The starting design was a nanobody modelled against a RelE family toxin from Burkholderiales, part of a type II toxin-antitoxin system. It sat across a strand near the toxin's N-terminus and the neighboring helices, using all three CDR loops and some of its framework.

Target sequence: MELQFDITRRFEKDMDRLSKDDQRRIAVSIDKYAAGFDVDRGDSTHHIYQPHMPPLPEGFDSSLYVLRATQQIRVILTIENDPLFDRKLVTLIRVVKHDLLDRAFNSIVESLYQQLRSGGQGNG

Starting nanobody: EVQLVESGGGVVQPGGSLRLSCVASRIDYDIYFMAWYRQTPGNQRDWLATITLGGRTSYADSVKGRFTVSRDNAKNTVYLQMNSLRPEDTALYYCRDLFSGYWGQGTLVTVSS

The predicted pose of the binder on its target:
Amino acid sequence: MELQFDITRRFEKDMDRLSKDDQRRIAVSIDKYAAGFDVDRGDSTHHIYQPHMPPLPEGFDSSLYVLRATQQIRVILTIENDPLFDRKLVTLIRVVKHDLLDRAFNSIVESLYQQLRSGGQGNG
Amino acid sequence: EVQLVESGGGVVQPGGSLRLSCVASRIDYDIYFMAWYRQTPGNQRDWLATITLGGRTSYADSVKGRFTVSRDNAKNTVYLQMNSLRPEDTALYYCRDLFSGYWGQGTLVTVSS
């Protein structure tokens, strides 16, 4: 499975505010736990897991995950397999402190939900 | 401010080889995850290869087996070895630091008789 990464502008800004030591720890953690993660097994671990979220419209499953990069730092990311092209795409979305995780995750989920409603029924 | 600097581009005949380099402009800037891309006029940048801090590599189907990405962490440099070059490999080649989002300025590779 070939591995492609992408990042969001928010991830860039989040990383830019962290120390070099924290940036390195996050890089090591992503390499160790996210790059090899098998989404087809669907197993959560204590390092990388998929939080509960409301059902998406039309029954889509979330590709959102949380990585415990350090004791205090969480990375919100998507991991998508495309077995037709033998590719894994990892998109890094946010880096937040543990105590801000629920707010950050829920904000991403609400934005996604609004975009899906715009595409089908409402305003984006 | 940090810039990524690609080098090693040039003109080669089909079947030839080139090695590209990507280095940060500041010695105190660490490149953690790096990707190589290329772009032809009027098109989006196409992903070619990724290398992680731990040396994990991956490649697009179009270059797999011909291109090799590597890194030398002591020199803070990432390389793209390009073998068996074809005319369709002609493009502007970029490196991108995947954690900062920084792009290099690009280095031109032309494969022509």

Residues are numbered sequentially along each chain, without an antibody numbering scheme. The structures, and whether each change helped or hurt binding, were computed and never checked by measurement.

Along the target's strand, the binder's Trp47 lay against Leu3 and Gln4, Ser58 hydrogen-bonded to the Leu3 backbone, and Lys64 and Arg96 formed salt bridges with Glu2 and Asp6, respectively. The binder's Phe33 spanned the target's Phe5 and the helical residues Ala27, Ile30 and Asp31, while Thr52, Gly54 and Arg56 of CDR2 converged on that aspartate.

The first trial made two replacements in CDR3, L98I and S100H, and outperformed the starting design in silico. Ile98 kept the leucine's contact with the target's Phe5. Ser100 had only grazed the target's Ile7 and Glu12, whereas the longer histidine reached a hydrogen bond with Gln23. That bond may have helped, as may the isoleucine's different branching, but the two were not tested apart. Both went into the parent, the best design so far and the basis for the next trial.

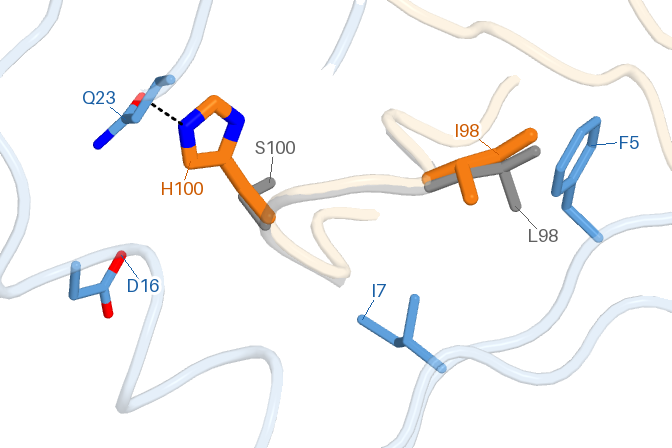
L98I and S100H near the target's Phe5, Ile7, Asp16 and Gln23, with old side chains in gray, new ones in orange and target residues in blue. Here and below, any dashes link polar atoms that lie close in one sampled model; only those that persist from model to model count as bonds in the text.

Trial 2 introduced G101Y in CDR3, which also outperformed its parent in silico. Glycine had hardly reached the target's Ile7 and Glu12. Tyrosine lay across Ile7, Thr8, Arg9 and Glu12, where the strand leads into a helix, and its backbone hydrogen-bonded to Glu12. A broad ring probably suited this site by covering the nonpolar parts of several side chains at once. The gain came even though the binder's His100 lost its bond to Gln23, and Tyr101 was carried forward.

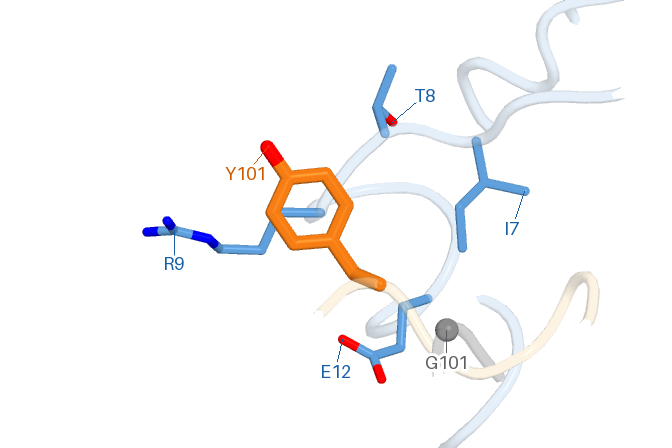
G101Y beside the target's Ile7, Thr8, Arg9 and Glu12.

Trial 3 paired S58T in CDR2 with Y101A and underperformed the parent by a wide margin in silico. The variant could not be placed reliably on the target. Alanine removed the newly added ring, and threonine added a methyl group where serine had fitted against the target's Glu2 and Leu3. Either could have been costly.

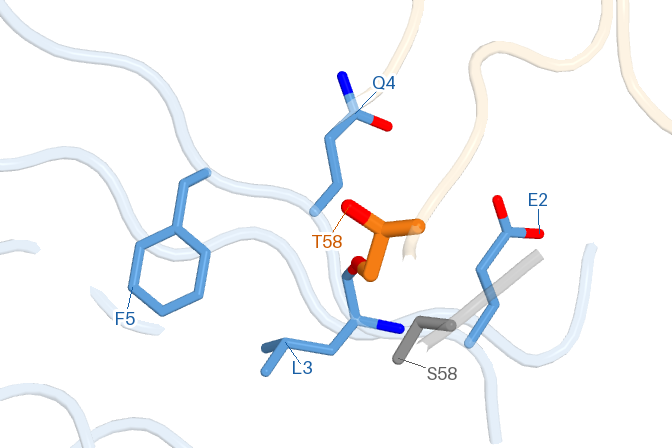
S58T next to the target's Glu2, Leu3, Gln4 and Phe5.

With F33V in CDR1 and R56M in CDR2, trial 4 underperformed in silico. Of the target residues that Phe33 had covered, valine retained only Phe5, leaving Ala27, Ile30 and Asp31. Methionine touched the target's Leu3 but could not replace the arginine's salt bridge to Asp31. The target's Glu2 also lost its bonds with the binder's Tyr59 and Lys64 and ended up near the like-charged Asp61. Nonpolar contact and charge pairing suffered together, so the blame could not be divided.

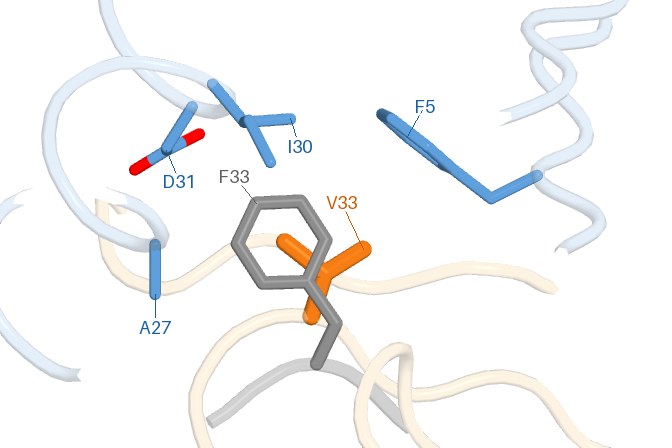
F33V among the target's Phe5, Ala27, Ile30 and Asp31.

Trial 5 combined F33W with R96G in CDR3, and the design underperformed badly in silico. No dependable model of the complex emerged. Tryptophan may have been too large for the space between the target's Phe5 and Ile30, while glycine gave up the salt bridge to Asp6 and probably loosened the base of the loop.

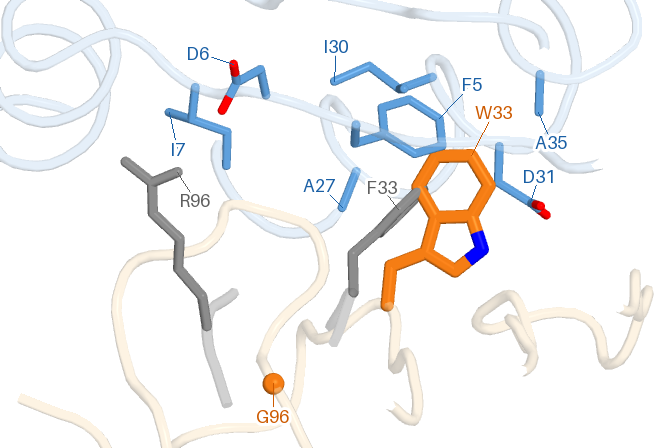
F33W and R96G with the target's Phe5, Asp6, Ile7, Ala27, Ile30 and Asp31.

Y101S, the sole replacement in trial 6, underperformed sharply in silico. Like the original glycine, serine merely brushed the target's Ile7 and Glu12, and the binder's Trp47 also lost a contact with Arg87. Serine has a hydroxyl but no ring, so the result suggested that tyrosine's value lay largely in its size and reach.

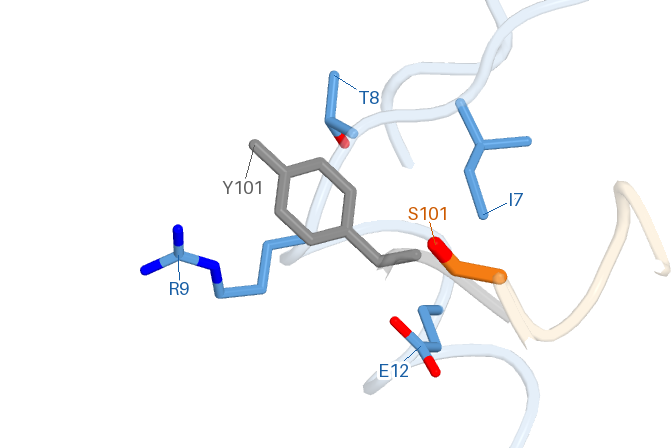
Y101S facing the target's Ile7, Thr8, Arg9 and Glu12.

Trial 7 tested T50V in CDR2, which underperformed the parent in silico. Threonine had touched the target's Phe5 and hydrogen-bonded to the backbone of Leu3. Valine, nearly the same shape but with a methyl in place of the hydroxyl, kept only the Phe5 contact. Nearby, the binder's Ser58 and Tyr59 lost their contacts with the target's Glu2, which again sat close to Asp61. The hydroxyl seemed to help hold this end of the strand in position.

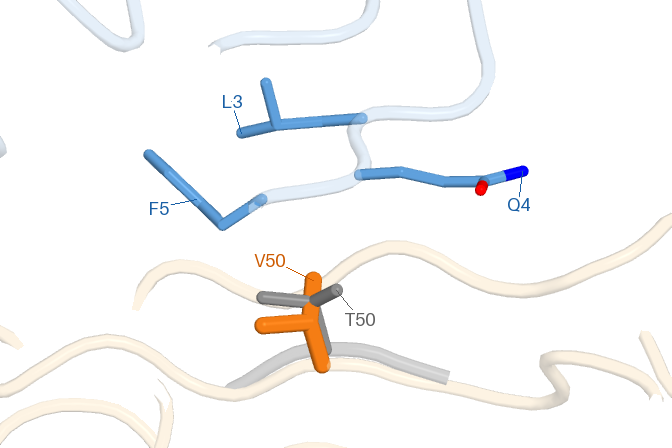
T50V alongside the target's Leu3, Gln4 and Phe5.

In trial 8, H100G and Y101T together underperformed heavily in silico. Where the variant would sit was uncertain. His100 had been making little contact in the parent, so losing the tyrosine's coverage of the target from Ile7 to Glu12 was the likelier cause, in line with Y101S. A more flexible loop with glycine could also have contributed.

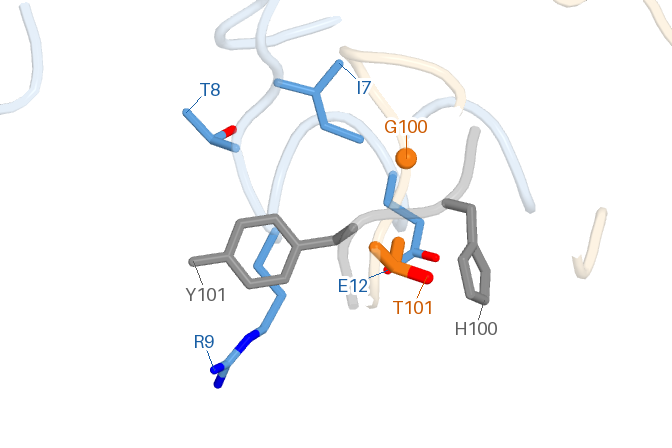
H100G and Y101T laid onto the parent's pose, near the target's Ile7, Thr8, Arg9 and Glu12.

R96N and I98F came next, in trial 9, and greatly underperformed the parent in silico. This variant also lacked a trustworthy placement. Asparagine, shorter and neutral, could not reproduce the salt bridge to the target's Asp6. Phenylalanine put a rigid ring where isoleucine had nestled against the target's Ile7 and Leu92, possibly crowding them.

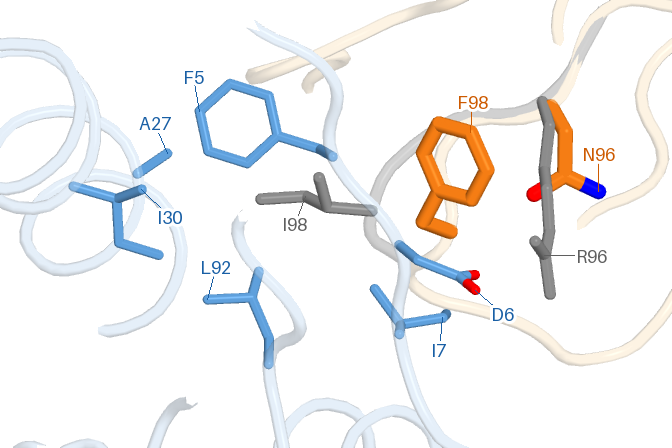
R96N and I98F laid onto the parent's pose, with the target's Phe5, Asp6, Ile7, Ala27, Ile30 and Leu92.

Trial 10 changed one CDR3 residue, D97F, and underperformed severely in silico. Neither side chain made steady contact with the target, so the contacts did not explain the result. The aspartate may have supported the shape of the loop itself.

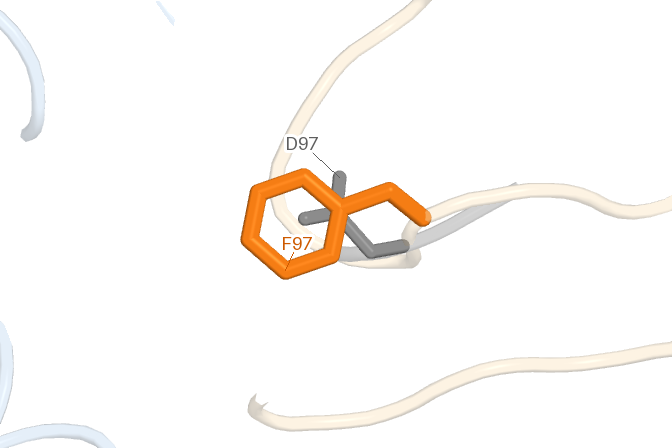
D97F, with no target residue close enough to be drawn.

For trial 11 the replacements were S58N and H100Y, and in silico they underperformed by a large margin. The binding arrangement could not be established with confidence. Serine's hydrogen bond to the target's Leu3 backbone may have required a small side chain, or tyrosine may have disturbed CDR3 at a position that had scarcely touched the target. As in trial 3, the change at position 58 could not be judged alone.

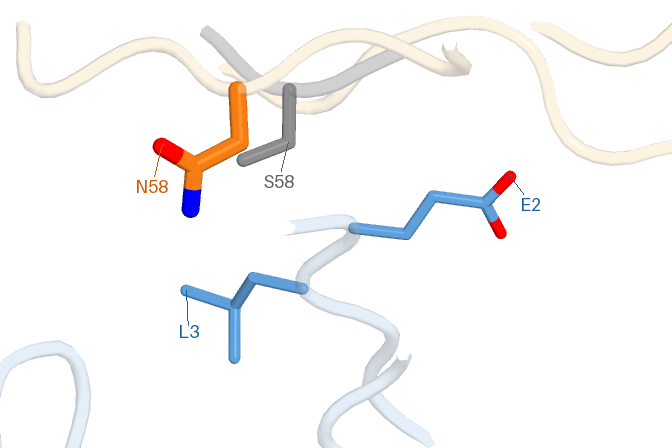
S58N close to the target's Glu2 and Leu3.

Trial 12 brought together Y32L in CDR1 and F99N in CDR3, and the pair outperformed the parent in silico. Tyr32 had rested on the target's Arg24 and Ala27, while leucine settled against Gln23 and Arg24. Phe99 had touched Met15 and Gln23, and asparagine kept only Met15. Elsewhere the binder gained contacts from its Ala35 to Phe5, Leu53 to Arg24 and Ile98 to Ala27, although Gly54 lost its hydrogen bond to Asp31 and Arg56 moved off the target's Ala35. Removing two bulky rings may have let the surfaces nest more closely. Neither replacement could be credited alone, and both joined the parent.

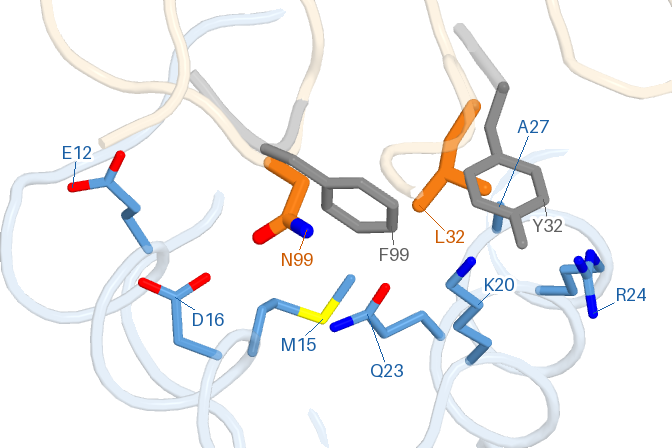
Y32L and F99N with the target's Met15, Lys20, Gln23, Arg24 and Ala27.

The next pair, T52R in CDR2 and D97Q in trial 13, underperformed steeply in silico. The model gave no reliable position for the binder. Arginine might seem a natural partner for the target's Asp31, but it was far longer than the threonine already hydrogen-bonded there, and the binder's Arg56 already supplied a positive charge. Since D97F had been costly on its own, losing Asp97 was also a plausible cause.

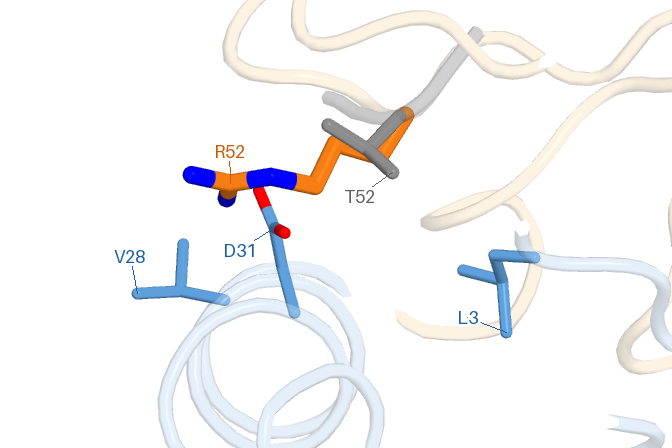
T52R laid onto the parent's pose, near the target's Leu3, Val28 and Asp31.

Trial 14 carried F33H and T52P, and likewise underperformed drastically in silico. Its placement remained unresolved. Histidine offered a smaller, more polar ring to the largely nonpolar patch of the target's Leu3, Phe5, Ala27 and Ile30. Proline removed the hydroxyl that had bonded to Asp31 and may have strained CDR2.

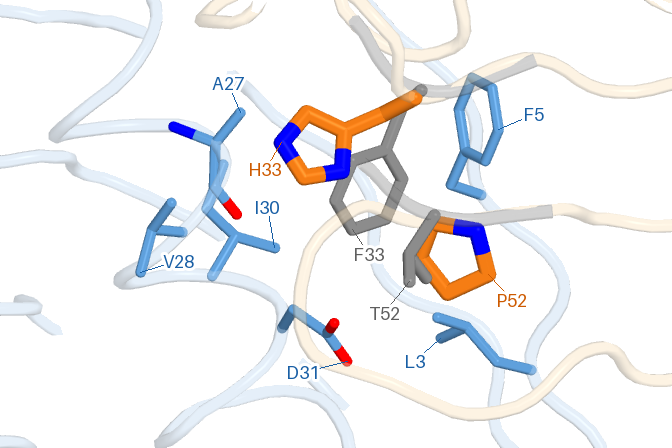
F33H and T52P laid onto the parent's pose, among the target's Leu3, Phe5, Ala27, Ile30 and Asp31.

L32E, in trial 15, underperformed in silico. Glutamate touched the target's Gln23 and Ala27 and hydrogen-bonded to the backbone of Arg24, but it formed no salt bridge with that arginine and lost leucine's snug contact with it. The binder's Asn99 also came away from Met15. The new bond probably did not repay the cost of partly burying a charge.

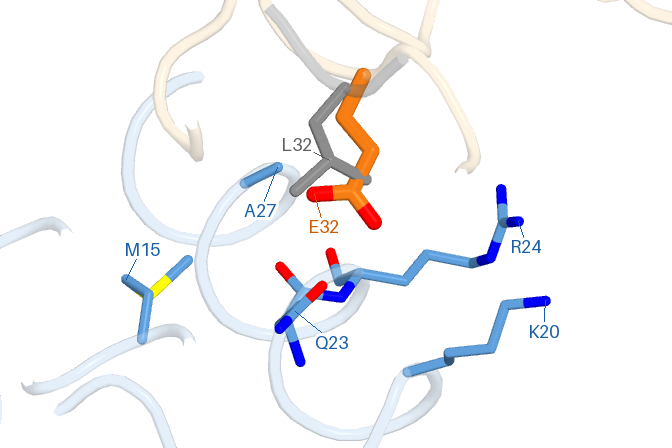
L32E beside the target's Gln23, Arg24 and Ala27.

Trial 16 made the CDR1 replacement D28S, which performed about the same as the parent in silico. Both residues hydrogen-bonded to the target's Lys20 through their own backbone, which likely explained why the side chain mattered little. The parent kept Asp28.

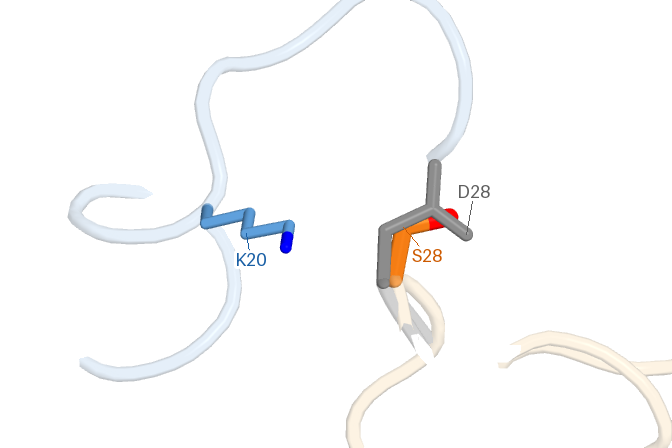
D28S next to the target's Lys20.

In trial 17, L32A with T52I underperformed the parent substantially in silico. Alanine gave up leucine's contacts with the target's Gln23 and Arg24 and only skimmed Ala27. Isoleucine still touched Asp31 but had no hydroxyl to offer it. The binder's Leu53 gained a contact with Val28, while Phe33 lost Ala27 and Asn99 lost Met15. Both replacements plausibly weakened the predicted hold on the helices.

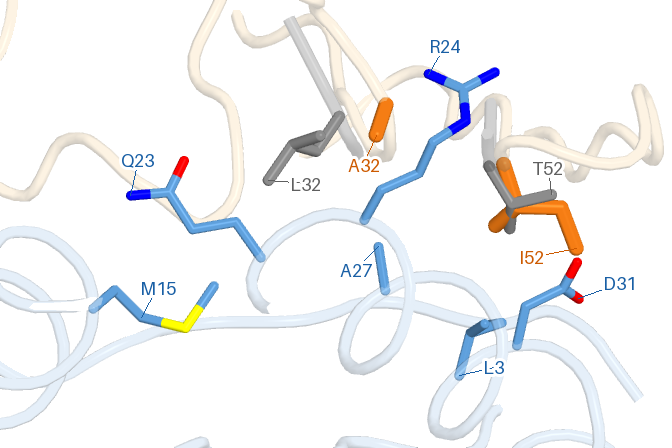
L32A and T52I with the target's Met15, Gln23, Arg24, Ala27 and Asp31.

Trial 18 placed L53P in CDR2 and came out roughly level with the parent in silico. Leucine had lain against the target's Arg24 and Ala27, whereas proline sat further along the helix, on Ala27, Val28 and Asp31. The binder's Gly54 regained its bond to Asp31, and Ile98 traded Phe5 and Ala27 for Phe11, but Leu32 lost Gln23. These gains and losses appeared to cancel, and Leu53 stayed.

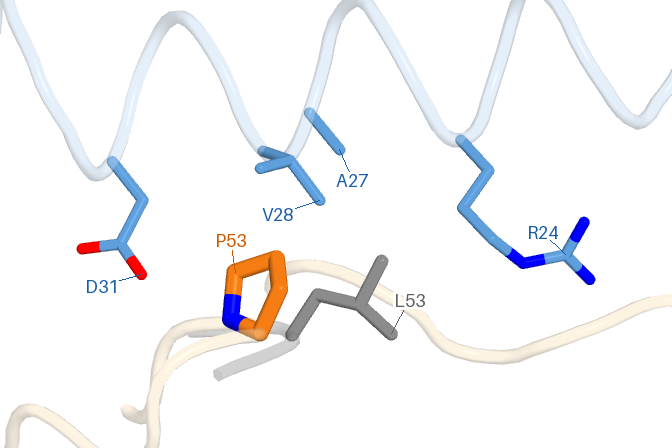
L53P against the target's Arg24, Ala27, Val28 and Asp31.

The best design overall was therefore the one from trial 12, carrying Y32L, L98I, F99N, S100H and G101Y. It far outperformed the starting design in silico, and its interface was predicted with confidence.

Final nanobody: EVQLVESGGGVVQPGGSLRLSCVASRIDYDILFMAWYRQTPGNQRDWLATITLGGRTSYADSVKGRFTVSRDNAKNTVYLQMNSLRPEDTALYYCRDINHYYWGQGTLVTVSS

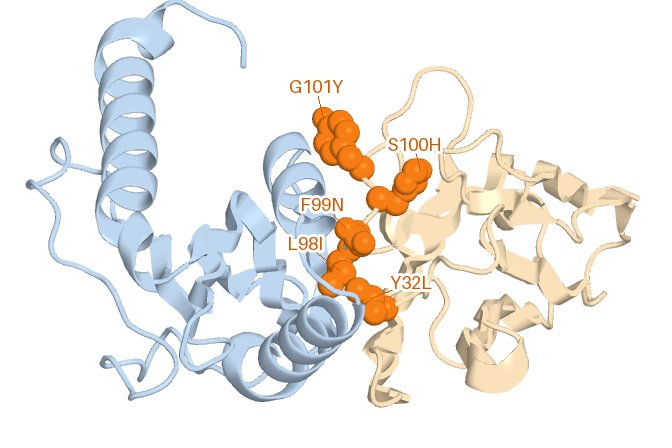
The whole final complex, with the target in pale blue, the binder in pale orange and side chains that differ from the start as orange spheres.

For this target, the predictions favored a nonpolar core with well-placed polar partners around it. The clearest preference was for a large ring, tyrosine, at binder position 101, covering the target's Ile7, Thr8, Arg9 and Glu12. Phe33 and Ile98 met the nonpolar surface around Phe5 and Ala27, and Leu32 suited Gln23 and Arg24 better than glutamate did, in a design with the compact Asn99 beside Met15. Along the target's strand, the models favored a hydroxyl at position 50 for the Leu3 backbone. The best design also kept Ser58 for that backbone, Arg96 for Asp6, and Thr52 and Arg56 for Asp31, though these, like Phe33, were only ever replaced in pairs. Positions 28 and 53 tolerated the alternatives tried. The predictions argued against shrinking residue 101, putting a negative charge at 32, removing the hydroxyl at 50 or replacing Asp97, which seemed to matter even without a steady contact with the target.